How does a binder hold a site that is part exposed strand and part charged helix? The strand offers backbone hydrogen bonds and greasy side chains, while the helical surface mixes acids, bases and amides. That is the problem posed by this archaeal DUF4258 domain-containing protein, and the binder here is a nanobody. All structures and effects on binding come from computer prediction, and none has been measured.

Target sequence: MIIVVIISEHAKEQLVKSGITENEVIEAIKNCEIIFEEIDPRFGTKKYSKLPLGTKSLIVVWFINKNNEEEVITAYWRRNRKWEK

Starting nanobody: QVQLQESGGGLVQPGGSLRLSCSASGSTSNIFYMGWYRQALGKQRELVANIYSDGTTRYIDSVKGRFTISRDNAKNMVYLQMNSLKPEDTAVYFCNALKLTRGSNTYVYSYWGQGTQVTVSS

Computed backbone of the complex, before any changes:
């Protein structure tokens, strides 16, 4: 048994405000493509996973923490471009 | 803690069928999904199919129409019916379960079986 995803109390509160469920966030991290990565002084490599949901997608931003766990930074909705879907 | 045990792998000719079974035991409450992943020699492990607690299913495109995931909640069993098998389906198939705990933080735990070999001879 290994902890693979952490959603902090603060992150959970922000997800609720944005109408994003924890289930959607977990799905994006575990089963969806990482579409972008960037280096960040606080988080190391920030990873951006995309969960397509019809005409919009959920973008989840996360990183691998010091305990080798997938930790959520934030998530937000993005409208798909017309060549996406 | 959750323990997963696969069975049903084997050697089969192209076009044949196999049914994989996964038994789950232990503390099985709050499972987000159970499913099947596969890993071919020299390749990364990939999703095959998931079944969620609400009964919703998800499949990768290459197995749609050929594979069916199902669940028997009374027996804590998840099945993968694999029809029209192709050499490309040759891999070790792993049962996986994600379980959540919710408190101040939400933690997701991943559990894996030992895997069962499926070989489709050309």
């Amino acid at each position: 048994m290994i902890i693979v995803v952490i959603i902090s109390e603060h992150a959970k509160e922000q997800l609720v405000k944005s109408g994003i469920t924890e289930n959607e966030v977990i799905e994006a991290i575990k089963n969806c493509e990482i579409i972008f990565e960037e280096i960040d002084p606080r988080f190391g490599t920030k990873k951006y996973s995309k969960l397509p949901l019809g005409t919009k997608s959920l973008i989840v931003v996360w990183f691998i923490n010091k305990n080798n766990e997938e930790e959520v930074i934030t998530a937000y909705w993005r409208r798909n471009r017309k060549w996406e879907k | 803690q959750v323990q997963l045990q696969e069975s049903g792998g084997g050697l089969v000719q192209p076009g044949g069928s196999l049914r994989l079974s996964c038994s789950a035991s232990g503390s099985t409450s709050n499972i987000f999904y159970m499913g099947w992943y596969r890993q071919a020699l020299g390749k990364q492990r990939e999703l095959v199919a998931n079944i969620y607690s609400d009964g919703t299913t998800r499949y990768i495109d290459s197995v749609k129409g050929r594979f069916t995931i199902s669940r028997d909640n009374a027996k804590n069993m998840v099945y993968l019916q694999m029809n029209s098998l192709k050499p490309e389906d040759t891999a070790v198939y792993f049962c996986n379960a994600l379980k959540l705990t919710r408190g101040s933080n939400t933690y997701v735990y991943s559990y894996w079986g030992q895997g069962t070999q499926v070989t489709v001879s050309s």

Numbering is sequential along each chain, with no antibody scheme applied. At the start, the binder's CDR3 loop runs along the target's N-terminal strand, pairing backbones through binder Thr106, Val108 and Ser110. CDR1 and CDR2 face the helix carrying target Asn23, Ile26 and Glu27.

Summary for the first candidate, S110N: a large predicted setback. Binder Ser110 pairs with the backbone of target Ile2 and packs against Val4, whereas Asn110 only grazes target Met1, Ile2 and Lys30. The larger amide probably fits poorly at this end of the strand pairing.

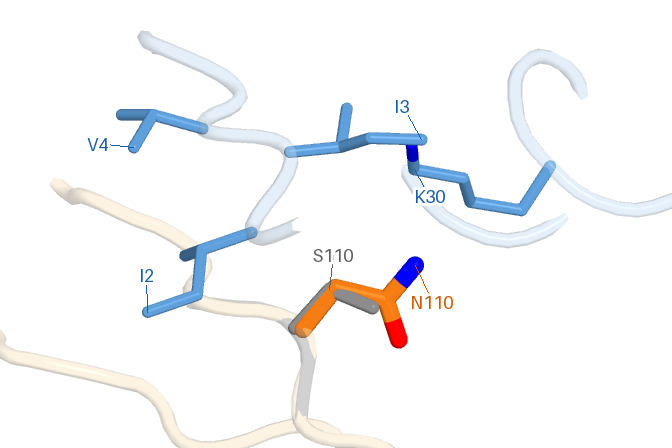
S110N near target Ile2, Ile3, Val4 and Lys30, with the old side chain gray, the new one orange and target residues blue. Each close-up shows one of several predicted models, with close polar atoms joined by dashes; some don't hold up in repeat predictions, and the text doesn't count them.

If we introduce R58P/L98V/Y109I, we see much looser predicted binding, and no reliable pose. Originally, binder Arg58 forms a salt bridge with target Glu27, binder Leu98 leans on target Lys30, and binder Tyr109 covers target Met1 and Ile3. With all three changed, the blame cannot be assigned.

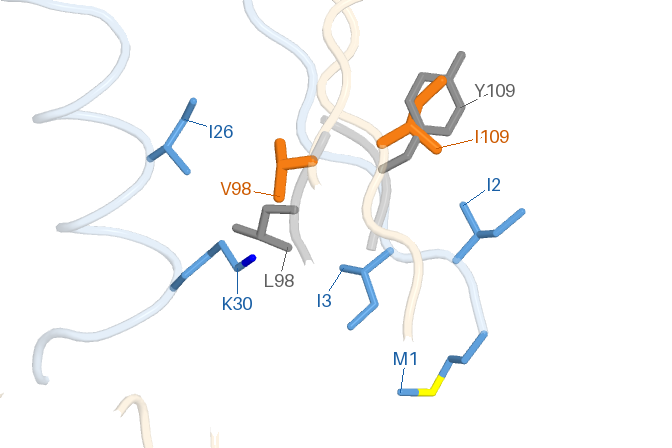
Y109I and L98V with target Met1, Ile2, Ile3, Ile26 and Lys30.

The computed effect of Y107I is strongly detrimental. Binder Tyr107 lies across target Ile3 and Ile6, and isoleucine keeps the greasy character with less reach. That may matter in this starting background, but the variant gives no trustworthy pose to check.

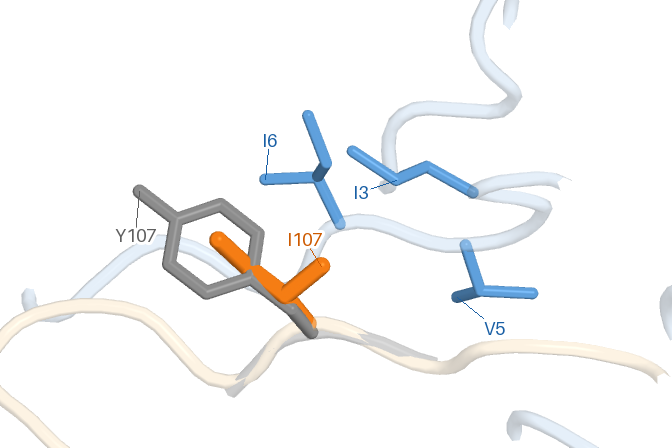
Y107I with target Ile3, Val5 and Ile6.

The modelled grip of the R58H variant loosens sharply, again without a dependable pose. Histidine is shorter than arginine and mostly uncharged, so it is a poor substitute in the salt bridge to target Glu27. The starting design may lean on that pairing.

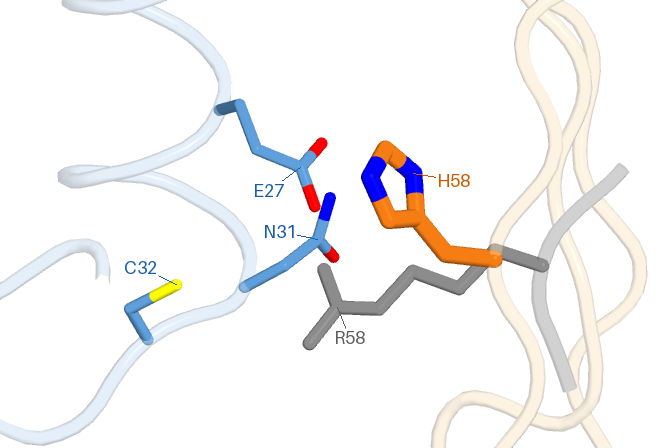
R58H with target Glu27, Asn31 and Cys32.

Summary for V108I: a predicted setback. Binder Ile108 keeps valine's backbone bonds to target Val4 and Val5 and its packing on those residues and Ile26. Elsewhere, binder Ser104 gains a backbone bond to target Glu9, but binder Leu100 loses touch with target Ile26. The extra carbon may crowd a spot that valine already fills.

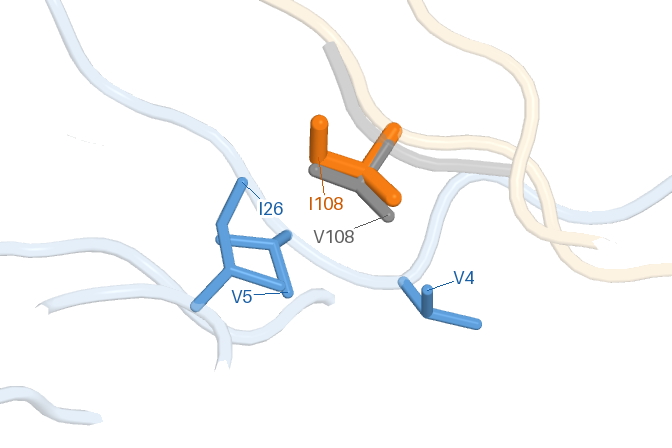
V108I with target Val4, Val5 and Ile26.

With L100I/S104R/N105S, we can expect tighter binding, and these edits are carried forward. The new residues keep the old partners: binder Ile100 meets target Ile26, binder Arg104 meets target Glu9, and binder Ser105 touches target Ser8 and bonds to the Glu9 backbone. Binder Thr106 adds packing on target Ile7. Arginine beside a glutamate could help electrostatically, though no salt bridge appears and no edit is tested alone.

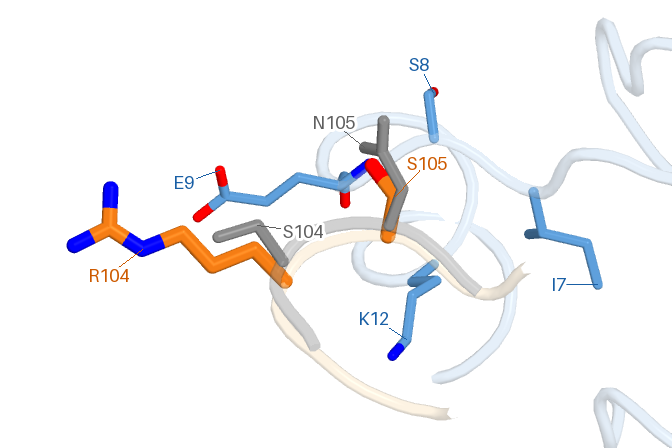
N105S and S104R with target Ile7, Ser8, Glu9 and Lys12.

The predicted effect of F32D is favorable, so it joins the best design so far. Binder Phe32 packs on target Asn23, Ile26 and Glu27, while Asp32 merely brushes Asn23. Meanwhile, binder Tyr33 and Tyr37 gain hydrogen bonds to target Asn31, and binder Leu47 packs against it. Binder Tyr52 and Arg58 give up their own bonds to that residue, and Tyr52 stops packing on target Glu27. Removing the ring seems to let the nanobody settle differently against the helix.

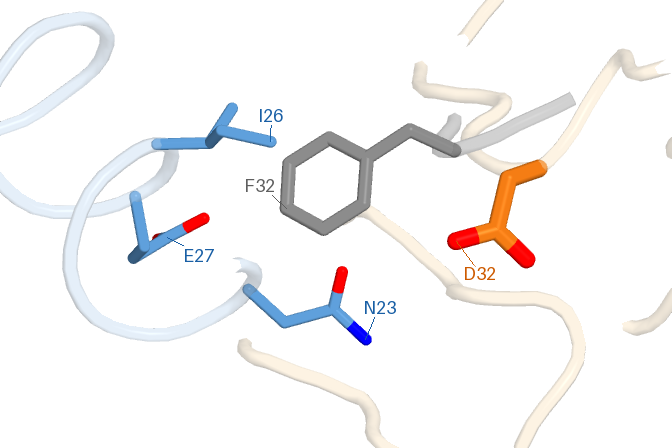
F32D with target Asn23, Ile26 and Glu27.

The computed grip of the D32R variant loosens. Binder Arg32 packs on target Asn23, but binder Tyr52 shifts its packing from that residue to Glu27, binder Arg58 moves toward target Asn31, and binder Asn50 loses a hydrogen bond to target Glu27. A long side chain here apparently disturbs its neighbors, although the charge reversal could also contribute.

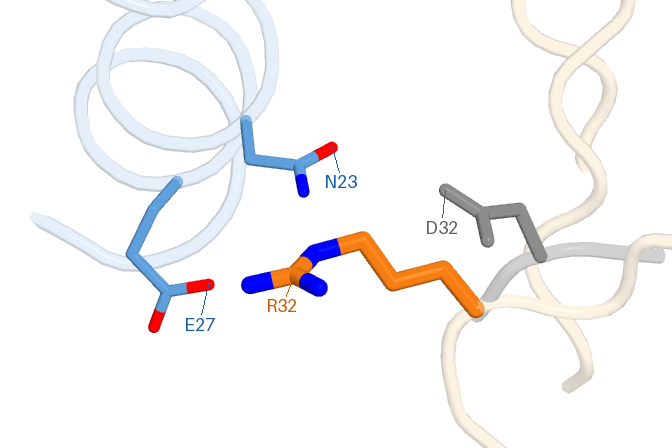
D32R with target Asn23 and Glu27.

Summary for I100R/S105P/Y109R: a large predicted setback, with no credible pose. Charges replace the binder's hydrophobic contacts with target Ile26, Met1 and Ile3, and proline constrains the loop where binder Ser105 bonds to the backbone of target Glu9. Any of these could be responsible.

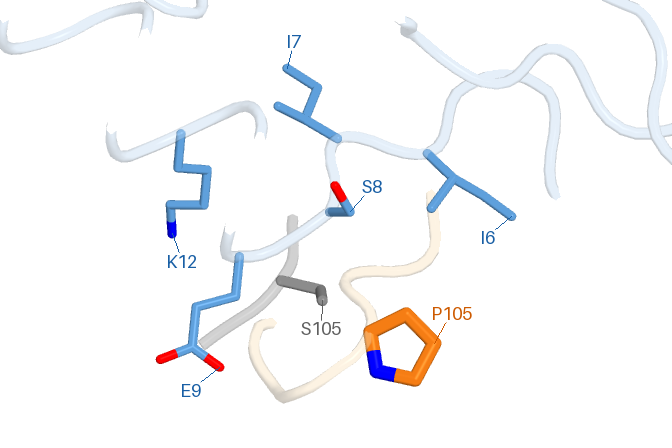
S105P with target Ile6, Ile7, Ser8, Glu9 and Lys12, the variant overlaid on the earlier design's pose.

If we introduce T56S, predicted binding holds about steady. Neither threonine nor serine at this CDR2 position makes lasting contact with the target, so the lost methyl group probably matters little. The best design so far keeps Thr56.

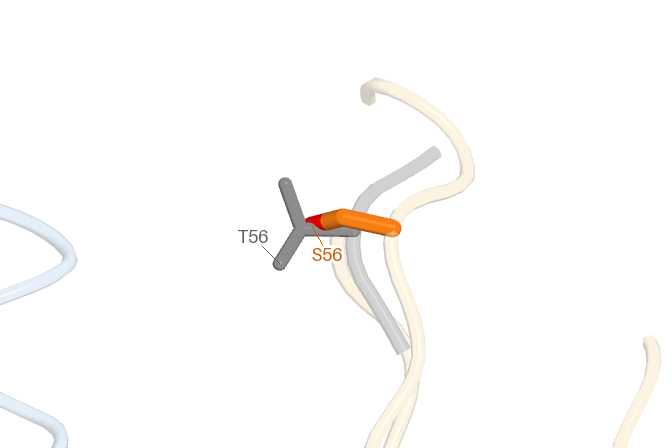
T56S, with no target residue close enough to draw.

The modelled effect of L98V/R102S/S105H is strongly detrimental. Binder Arg102 forms a salt bridge with target Glu22 and a hydrogen bond with Asn23, and serine keeps neither. Binder Val98 hardly reaches target Lys30, while binder His105 retains serine's contacts. The pose shifts, adding strand contacts through binder Tyr109 and Ser110 but losing helix contacts from binder Tyr33, Asn50 and Tyr52. Losing the arginine is a plausible cause, though it is not isolated.

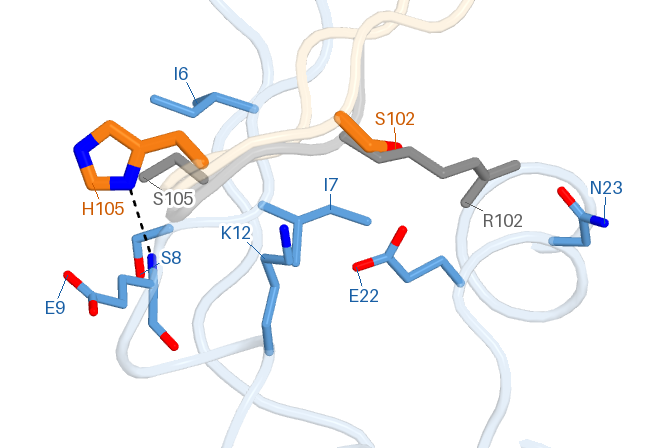
S105H and R102S with target Ile6, Ile7, Ser8, Glu9, Lys12, Glu22 and Asn23.

The predicted grip of the Y107I variant, now built on the best design so far, neither tightens nor loosens appreciably. Binder Ile107 keeps target Ile3 and lets go of Ile6. The same edit was very costly in the starting design, so the edits adopted since may have reduced the reliance on this ring. Tyr107 stays.

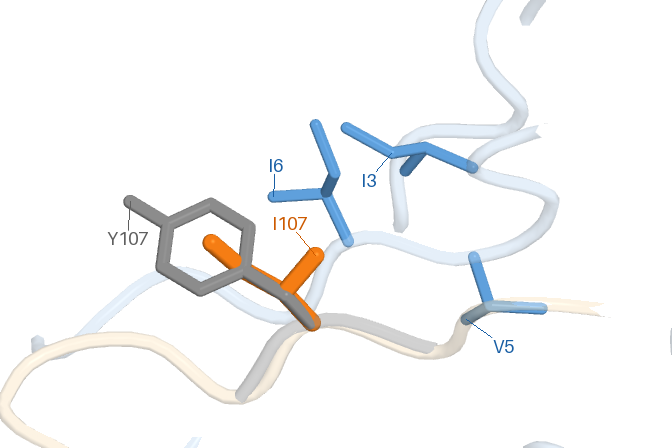
Y107I with target Ile3, Val5 and Ile6.

Summary for Y52N/R104N/Y109F: a large computed setback, leaving no reliable pose. Binder Tyr52 packs on target Asn23 and hydrogen-bonds to its backbone and to Glu27, a span that asparagine is unlikely to cover. However, the binder also loses the charge beside target Glu9 and the hydroxyl of the ring over target Met1 and Ile3, so the cause stays open.

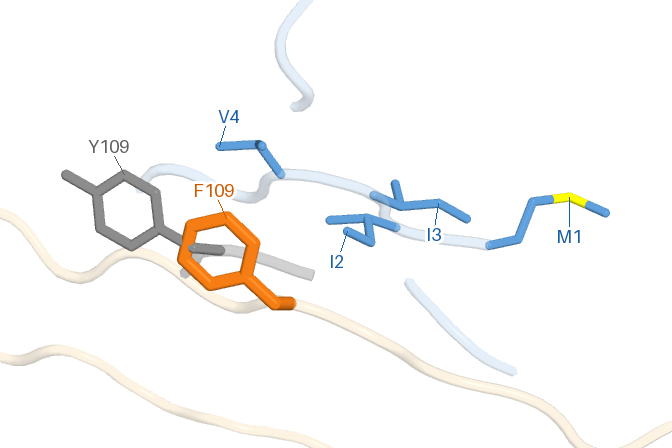
Y109F with target Met1, Ile2, Ile3 and Val4.

With I100D/V108T, we should expect far looser binding, and no convincing pose emerges. Binder Ile100 and Val108 both rest on target Ile26, and Val108 also packs on target Val4 and Val5. Threonine has valine's shape, but burying its hydroxyl, with a carboxylate nearby, probably costs too much on this greasy patch.

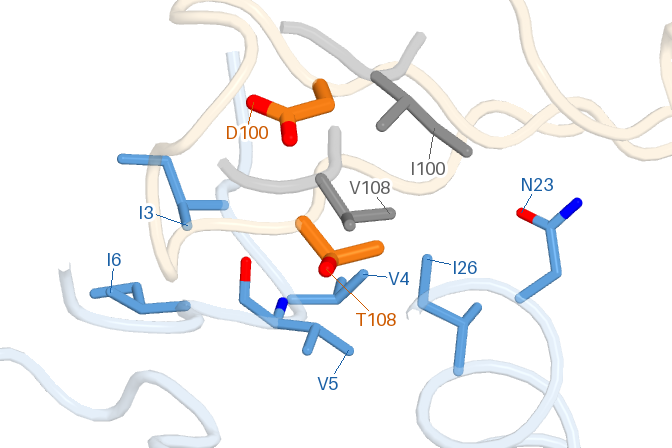
V108T and I100D with target Ile3, Val4, Val5, Ile6, Asn23 and Ile26, the variant overlaid on the earlier design's pose.

The predicted effect of R102F/T106I is strongly detrimental, and the pose becomes uncertain. Binder Arg102 pairs with target Glu22, while binder Thr106 hydrogen-bonds to target Lys12 and Glu22 and to the Ile7 backbone. Neither new side chain can hydrogen-bond, which would likely leave those target charges short of partners.

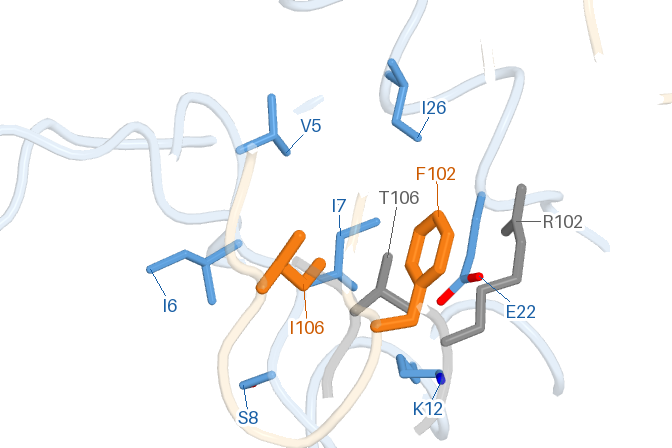
T106I and R102F with target Val5, Ile6, Ile7, Ser8, Lys12, Glu22 and Ile26, the variant overlaid on the earlier design's pose.

The modelled grip of the Y33S variant loosens greatly. Binder Tyr33 hydrogen-bonds to target Asn31, whereas Ser33 makes no lasting contact, and the bond from binder Asn50 to target Glu27 disappears too. Both side chains carry a hydroxyl, so the ring's reach and bulk seem to be what count.

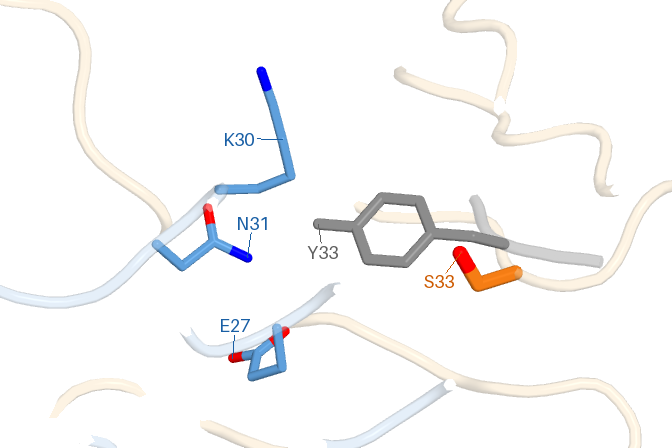
Y33S with target Glu27, Lys30 and Asn31.

Summary for D32Y/Y33S/S105D: a large predicted setback. Binder Tyr32 packs on target Asn23 and Ile26, and binder Asp105 keeps serine's contacts. The binder's bonds from Tyr33 to target Asn31 and from Asn50 to target Glu27 vanish again, along with Leu98's packing on target Lys30. Y33S is so costly alone that this says little about the other two edits.

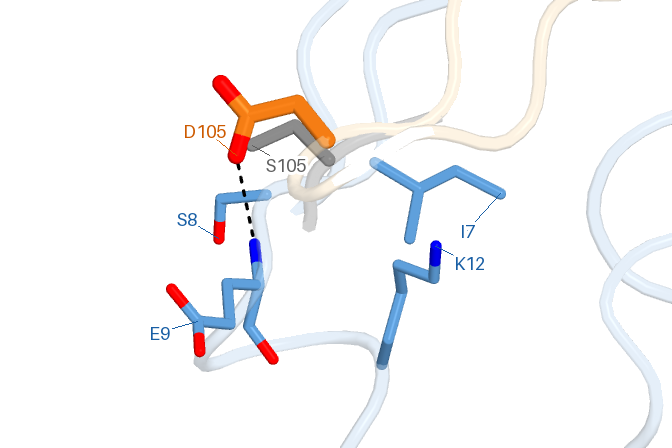
S105D with target Ile7, Ser8, Glu9 and Lys12.

If we introduce D32S/R58S, we see much looser predicted binding. Neither serine holds on to the target, so the binder loses Arg58's packing and salt bridge with target Glu27 and Asp32's faint touch on target Asn23. The salt bridge is the more visible loss, but the two edits cannot be separated.

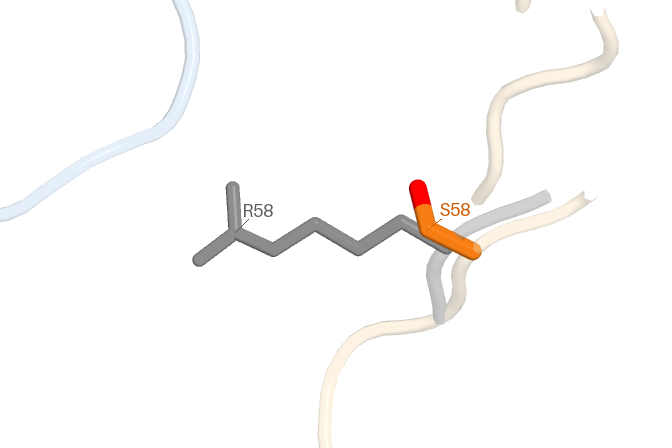
R58S, with the old binder overlaid on the new pose and no target residue close enough to draw.

The computed effect of R58N/L98D is favorable, and both edits are kept. Binder Asn58 only skims target Glu27, while binder Asp98 preserves leucine's packing on target Lys30 and adds a salt bridge to it. The new ion pair plausibly makes up for the old one, though neither edit is tested alone. Arg58 is evidently dispensable in this background, where binder Asn50 and Tyr52 still bond to target Glu27.

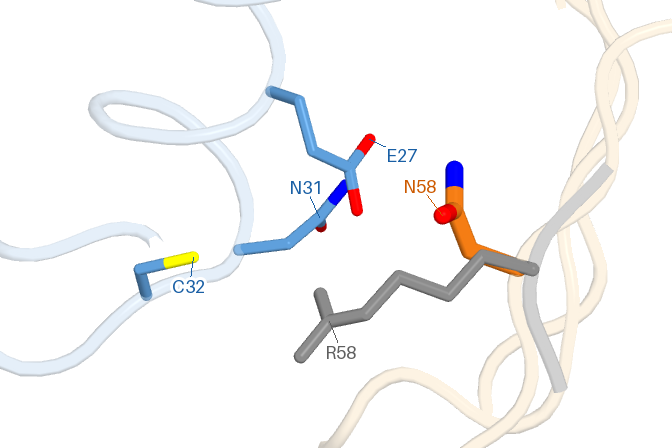
R58N with target Glu27, Asn31 and Cys32.

That candidate is the best overall. It carries F32D/R58N/L98D/L100I/S104R/N105S and is predicted to bind far better than the start, with a confidently modelled interface.

Final nanobody: QVQLQESGGGLVQPGGSLRLSCSASGSTSNIDYMGWYRQALGKQRELVANIYSDGTTNYIDSVKGRFTISRDNAKNMVYLQMNSLKPEDTAVYFCNADKITRGRSTYVYSYWGQGTQVTVSS

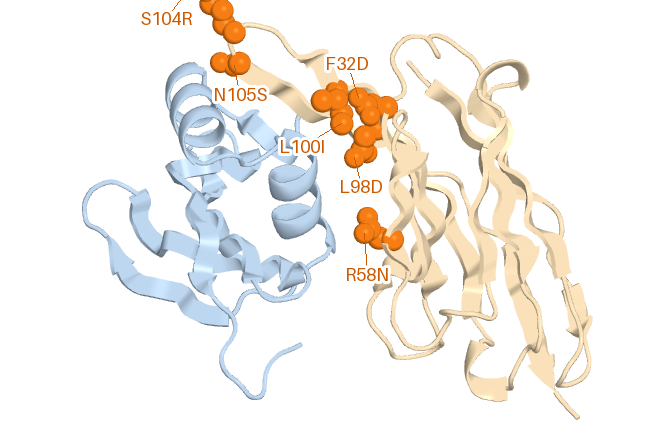
The whole final complex, with the target pale blue, the binder pale orange and side chains that differ from the start as orange spheres.

So what does this target want? Along its strand, the predictions favor backbone pairing through binder Thr106 and Val108, with a compact hydrophobic side chain at 108 against target Val5 and Ile26. On its helical face, they favor matched polar partners: binder Arg102 and Thr106 for target Glu22, binder Asn50 and Tyr52 for target Glu27, binder Asp98 for target Lys30, and binder Tyr33 and Tyr37 for target Asn31. Binder position 32 does best with the short aspartate.

They disfavor enlarging binder Val108 or Ser110 and shortening Tyr33. On the weaker evidence of combined edits, they also disfavor polar side chains at binder positions 100 and 108 and greasy ones at 102 and 106. Binder positions 58 and 107 appear to depend on their surroundings, so recheck them whenever the rest of the interface changes.